Researcher: The target is the iron-sulfur cluster assembly protein CyaY from Rhodospirillales: MPLDSKTFETKAGKILHDIFEQIDDALGDIMDVDFEAGIVNIELENGSQYVINKQAPNLEIWLSSPVSGAKHFYFDEQQDSWIDTRTGEKLYDLLSNEMTSVSGTPFSLKLS

The starting nanobody, numbered sequentially along its chain, is: EVQLVESGGGLVQAGGSLRLSCVASGIISKYSQMAWYRQPPGNERDWVATIIGRITFYADSVKGRFTVSRDNAKNTLYLQMNSLEPEDTATYYCWDQEREIWGQGTLVTVSS

Folding the sequences together gives this model.
């Protein structure tokens, strides 16, 4: 059965808040991390932006990355993870790798 | 209670242009996430374009041909559609993520 809308909203809301907190706590001194209207925005020193948002009609989390482009993630209940619809890559892995690369600082999003 | 009303659909020949409007009956925040979706005859509703603040996203099939924009003073979302193809034939819907509401749809038919 597809994920129902209420369950999607709860899971997506939690993961976006968690992403915001961890990146802001670790890297907030070197990039501008903001969480407003349910949207995570990360502005790098060079002016490039990440945007992470819900696209609720698709039951997906979307990422706009200045490094890898537009990515769409669905929640896979078996893996208990947000999974790239095209590649199968986990959202946390992609973000951890990219944040490490753009910051020059080892960084890994941790499961809560 | 906010409602969304799409207009501007109609019959157009391939290569032509149309501009769709989506008027909200209440105030749309300038930072809100709004989107256009379309439902081709006999098919599921597909994402077309999203606007978050000033940042825009497009499905690959429409990139370079369609432009999403908004006029916050008029509480209106627009979709400018150029170089239309028969495959663009669909009912077009606007979506307001914050309120989780759809418009009623406007039919676009592209003939050869």
């Amino acid at each position: 059965m597809p994920l129902d809308s209420k369950t999607f909203e709860t899971k997506a809301g939690k993961i976006l808040h968690d992403i915001f907190e961890q990146i802001d706590d670790a890297l907030g001194d070197i990039m501008d991390v903001d969480f407003e209207a349910g949207i995570v925005n990360i502005e790098l020193e060079n002016g490039s932006q990440y945007v992470i948002n819900k696209q609720a009609p698709n039951l997906e989390i979307w990422l706009s990355s200045p490094v890898s482009g537009a990515k769409h993630f669905y929640f896979d209940e078996q893996q208990d993870s947000w999974i790239d619809t095209r590649t199968g890559e986990k959202l946390y892995d992609l973000l951890s790798n990219e944040m490490t690369s753009v910051s020059g600082t080892p960084f890994s999003l941790k499961l809560s | 209670e906010v409602q969304l009303v799409e207009s501007g659909g109609g019959l157009v020949q391939a290569g032509g242009s149309l501009r769709l409007s989506c008027v909200a009956s209440g105030i749309i925040s300038k930072y809100s996430q709004m989107a256009w979706y379309r439902q081709p005859p006999g098919n599921e509703r597909d994402w077309v374009a999203t606007i978050i603040g000033r940042i825009t996203f497009y499905a690959d099939s429409v990139k370079g041909r369609f432009t999403v924009s908004r006029d916050n003073a008029k509480n209106t979302l627009y979709l400018q559609m150029n170089s239309l193809e028969p495959e663009d034939t669909a009912t077009y819907y606007c979506w307001d993520q914050e309120r989780e509401i759809w418009g009623q749809g406007t039919l676009v038919t592209v003939s050869s």

Modeller: Every structure and binding outcome here is predicted, and none is measured.

Researcher: What does Q97E do in the binder's CDR3?

Modeller: Computed binding goes up, and this variant becomes the running best. The starting design has no reliable placement on the target, whereas Glu97 lies against target Lys54, Gln55 and Ala56 and hydrogen-bonds to the Ala56 backbone. Its negative charge may suit that lysine, even with the target's similarly charged Glu9 nearby.

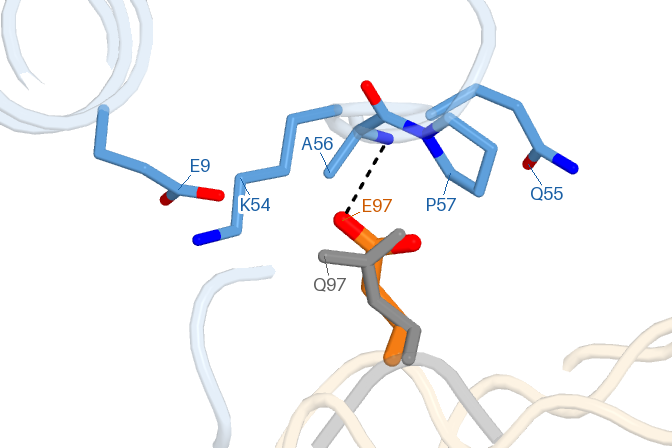
Q97E is shown with the old side chain gray, the new one orange, and target Glu9, Lys54, Gln55, Ala56 and Pro57 blue. Only one of the repeated predictions is pictured each time, with dashes for its possible hydrogen bonds; the description keeps to bonds found in a majority of the models.

Researcher: What about Y31K+W95S+E97D?

Modeller: That variant is far inferior by the score and is dropped. In the running best, binder Tyr31 touches target Glu36, and binder Trp95 rests on target Pro57. With both rings gone and the acid at 97 shortened, no convincing pose emerges. Any of the three mutations could be responsible.

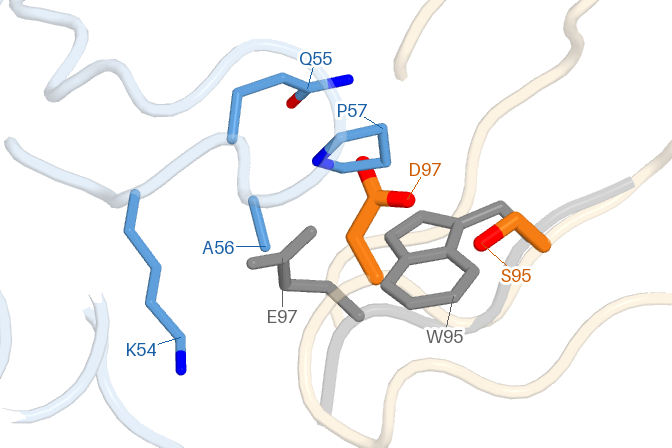
E97D and W95S are laid onto the earlier pose, beside target Lys54, Gln55, Ala56 and Pro57.

Researcher: How does Y31M+I55V fare, in CDR1 and CDR2?

Modeller: The modelled interface improves, and both mutations are kept. Binder Tyr31 and Ile55 contact target Glu36 and Val51 respectively, yet neither replacement holds a consistent contact. The contacts therefore do not explain the gain.

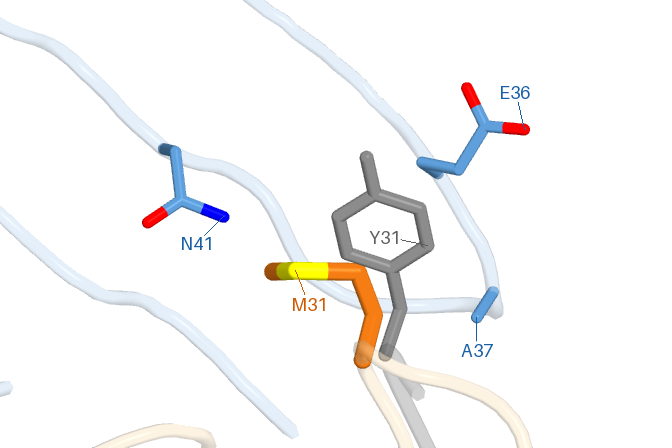
Y31M appears near target Glu36, Ala37 and Asn41.

Researcher: And W95F+E100R, both in CDR3?

Modeller: Computed binding goes down sharply, so the running best stands. Phe95 offers target Pro57 a smaller ring, while Arg100 puts a positive charge where binder Glu100 forms a salt bridge with target Lys54. The variant has no dependable pose, and the two effects cannot be separated.

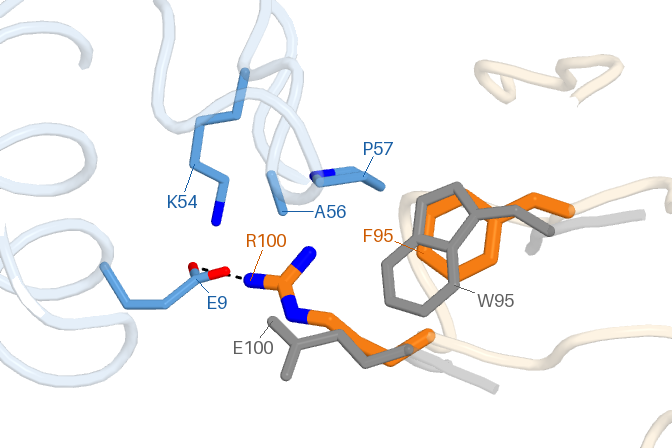
E100R and W95F are shown with target Glu9, Lys54, Ala56 and Pro57.

Researcher: What happens with I52L+E98M?

Modeller: The pair is expected to hurt badly and is discarded. Binder Ile52 in CDR2 sits against target Asn53, and binder Glu98 in CDR3 only grazes target Ala37. After the mutations, the nanobody cannot be placed with confidence. Leucine's different branching might fit poorly, but the methionine could also be the cause.

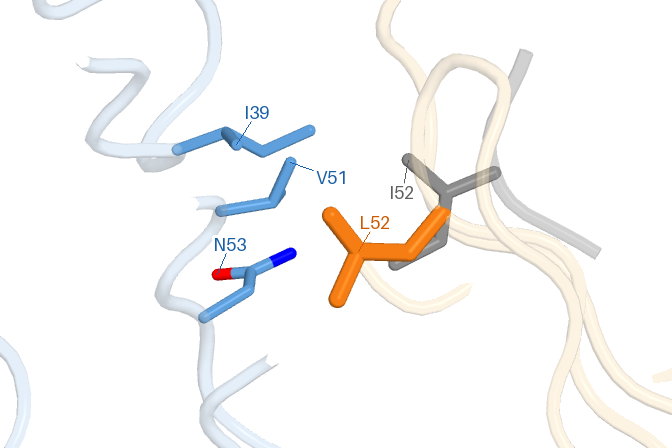
I52L is drawn beside target Ile39, Val51 and Asn53.

Researcher: What if M31Y restores the original tyrosine?

Modeller: The modelled interface deteriorates greatly, so Met31 stays. Although the methionine has no persistent target contact, replacing it leaves the pose uncertain. This single mutation shows that Met31 matters in the present background, for reasons the contacts do not reveal.

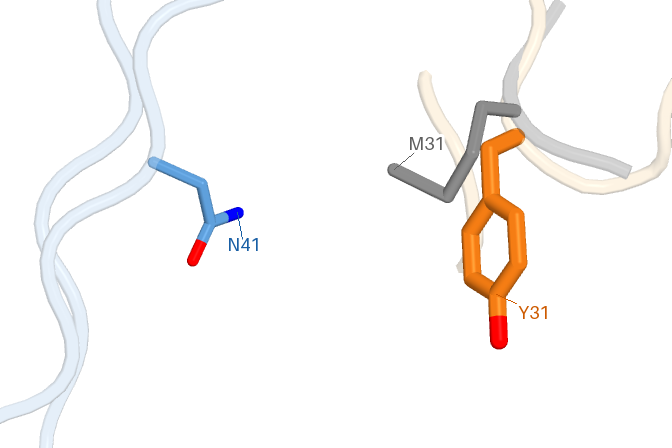
M31Y is shown with target Asn41.

Researcher: How about I52V alone?

Modeller: It is superior by the score and joins the running best. Where Ile52 contacts target Asn53, Val52 settles against target Ile39 and Val51, two hydrophobic strand residues. Binder Thr50 also gains contacts with target Gln55 and Trp62, and binder Phe57 reaches that same tryptophan. The smaller side chain plausibly lets CDR2 sit more snugly on the sheet.

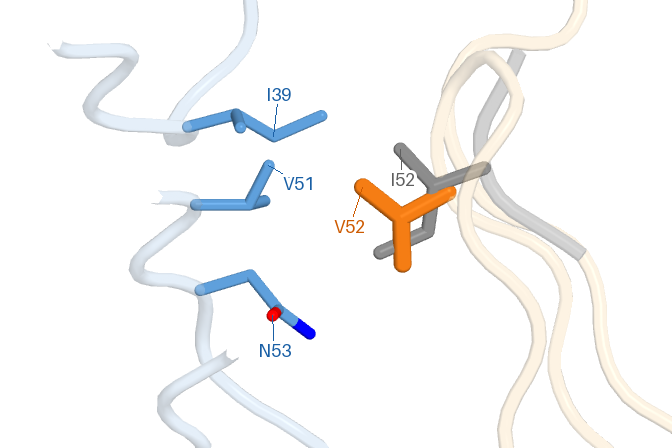
I52V appears among target Ile39, Val51 and Asn53.

Researcher: What does Q33F do in CDR1?

Modeller: Computed binding drops steeply, and Gln33 is retained. Its amide hydrogen-bonds to target Asn53, Gln55 and the backbone of Lys54. A phenyl ring is bulkier and can make none of those bonds, which probably explains why the variant lacks a credible pose.

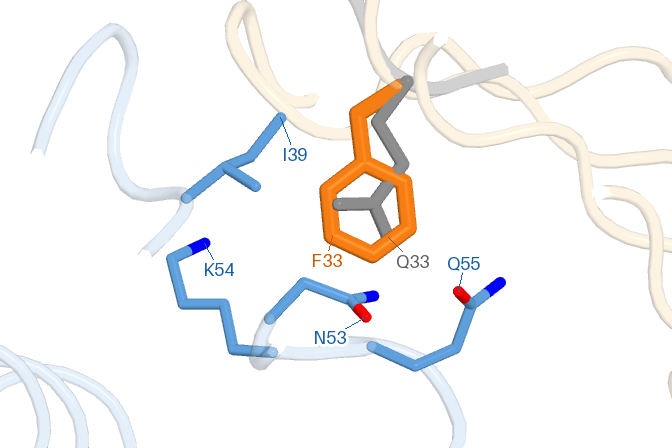
Q33F is laid onto the earlier pose, with target Ile39, Asn53, Lys54 and Gln55.

Researcher: And S32L, one position earlier?

Modeller: Computed binding is essentially unchanged, so the running best keeps Ser32. The serine brushes target Ala37 and Ile39, while leucine lies against target Glu36 and Ile39. Binder Phe57 also picks up target Leu63, but the added contact brings no clear benefit.

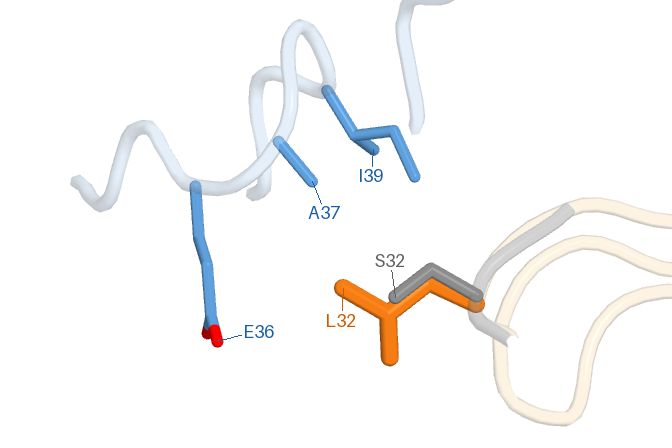
S32L is shown beside target Glu36, Ala37 and Ile39.

Researcher: What is the effect of A35G?

Modeller: It is expected to hurt a great deal and is not kept. Binder Ala35 makes only glancing contact with target Gln55. Glycine loses that, and binder Thr50 also stops packing against Gln55. The alanine may support the surrounding binder structure, which a more flexible glycine would do less well.

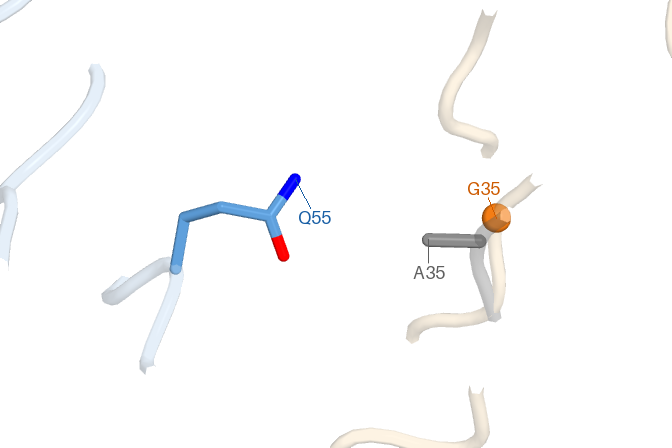
A35G is drawn with target Gln55.

Researcher: How does F57Y+E98Q compare?

Modeller: The modelled interface improves, and both mutations carry forward. Binder Phe57 contacts target Trp62, Ser64 and Ala70. Tyr57, with its added hydroxyl, stays against Trp62 and Ala70 and hydrogen-bonds to the Ser64 backbone. Binder Gln98 meets target Ala37 more fully than the glutamate does, and binder Val55 gains target Ser64. Either mutation, or both, could supply the gain.

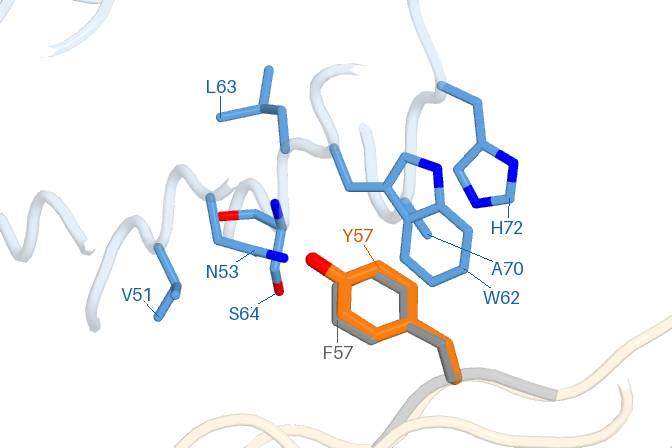
F57Y is shown among target residues including Trp62, Ser64 and Ala70.

Researcher: What about Y57N at the same position?

Modeller: The variant is far inferior by the score, and Tyr57 remains. No trustworthy pose is found. Asparagine can form hydrogen bonds, but it probably lacks the reach to the target's Ser64 backbone and the broad ring surface needed against Trp62 and Ala70.

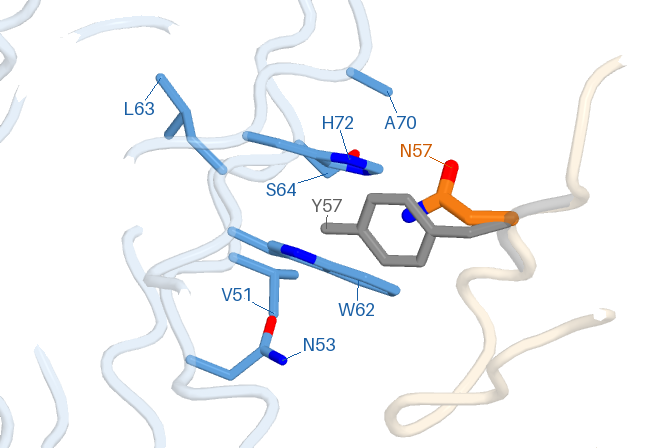
Y57N is laid onto the earlier pose, near target Trp62, Ser64 and Ala70.

Researcher: What comes of M31Y+G53L?

Modeller: It is about level by the score, so neither mutation is adopted. Binder Met31 and Gly53 have no stable target contacts. Tyr31 reaches target Glu36, and Leu53 covers target Ile39, Asn41 and Val51. Since M31Y alone is unfavorable in an earlier background, a gain from leucine may be offsetting a cost from tyrosine.

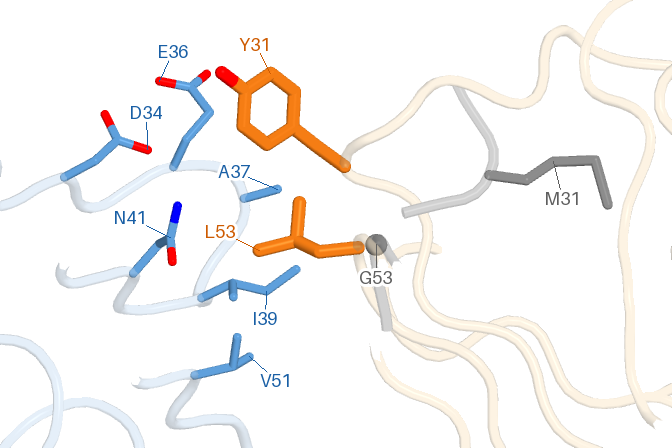
G53L and M31Y appear with target residues including Glu36, Ile39, Asn41 and Val51.

Researcher: And M31Y+V52I?

Modeller: Computed binding goes down a long way, leaving the running best as it is. Binder Tyr31 again meets target Glu36, and Ile52 touches target Ile39, Val51 and Asn53, just as Val52 now does. Packing against target Ser64 shifts from binder Val55 to Tyr57. These small differences hardly explain the loss, though it agrees with the earlier single mutations favoring Met31 and Val52.

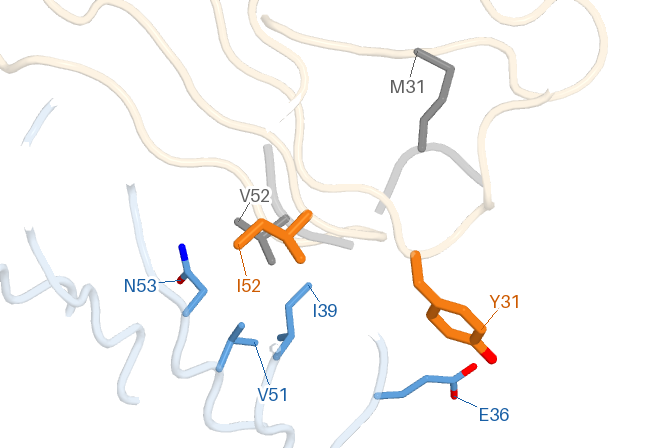
V52I and M31Y are shown with target Glu36, Ile39, Val51 and Asn53.

Researcher: What does G53L+R54S+E100L give?

Modeller: This variant is superior by the score and becomes the running best. Binder Leu53 adds packing against target Ile39, Asn41 and Val51 that glycine lacks. Binder Ser54, like the arginine, only skims target Gln49. Binder Leu100 gives up the salt bridge to target Lys54 but rests against target Glu9, where the glutamate puts like charges together. Better packing and less repulsion are both plausible, but no single mutation can take the credit.

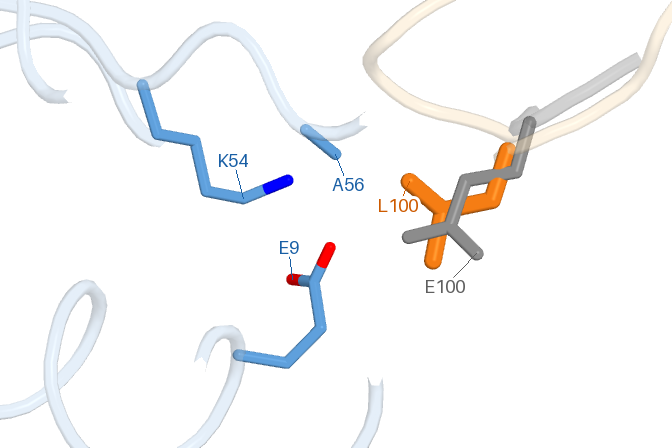
E100L is drawn beside target Glu9, Lys54 and Ala56.

Researcher: How does S32D fare?

Modeller: The modelled interface deteriorates, so Ser32 stays. Aspartate keeps the faint contact with target Ile39 but not with Ala37. Hydrogen bonds also disappear between binder Gln33 and target Asn53, and between binder Gln98 and the target's Ala37 backbone. A charge here may unsettle the neighboring polar contacts.

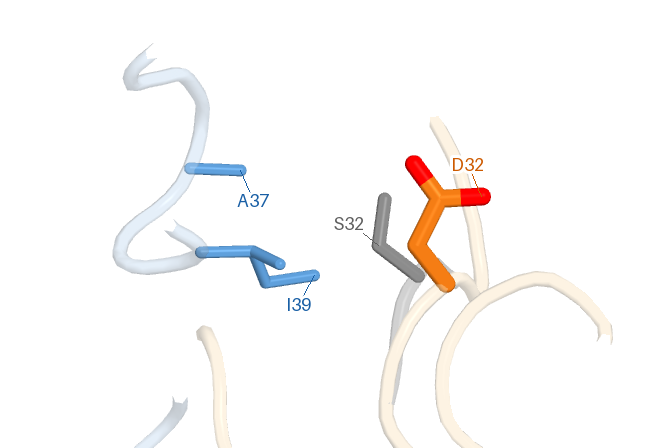
S32D is shown with target Ala37 and Ile39.

Researcher: Which design is best overall?

Modeller: The one carrying Y31M+I52V+G53L+R54S+I55V+F57Y+Q97E+E98Q+E100L. It is far superior to the start by the score, and its interface is predicted with confidence. Its sequence is: EVQLVESGGGLVQAGGSLRLSCVASGIISKMSQMAWYRQPPGNERDWVATIVLSVTYYADSVKGRFTVSRDNAKNTLYLQMNSLEPEDTATYYCWDEQRLIWGQGTLVTVSS

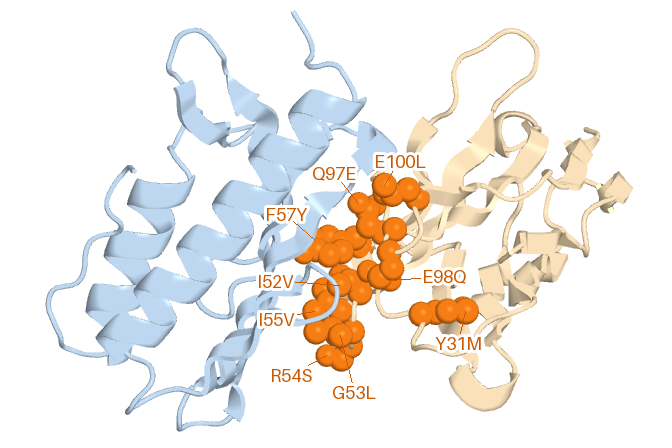
The final complex shows the target in pale blue and the binder in pale orange, with side chains that differ from the start as orange spheres.

Researcher: What does this target want from a binder?

Modeller: The predictions favor polar partners for the target's stretch from Asn53 to Asn58. Binder Gln33, Tyr37 and Thr50 supply hydrogen bonds there, while Glu97 bonds to the backbone of target Ala56 and, in the final design, forms a salt bridge with target Lys54. Binder Gln98 adds a hydrogen bond to the backbone of target Ala37.

Around these, they favor rings and fitted aliphatic side chains. Binder Tyr37, Trp95 and Trp102 gather on target Pro57, and binder Trp47 and Tyr57 lie against target Trp62. Binder Val52, Leu53 and Val55 cover the sheet around target Ile39 and Val51, with valine preferred over isoleucine at 52. Binder Leu100 sits beside target Glu9, and binder Asp60 pairs with target Arg86, though no variant isolates either contribution.

In the binder, the predictions argue against a phenyl ring at 33, glycine at 35, aspartate at 32 and asparagine in place of the ring at 57. Replacing Trp95 looks risky too, but that evidence comes only from combined mutations. They also favor methionine over tyrosine at 31, even though only the tyrosine steadily touches the target.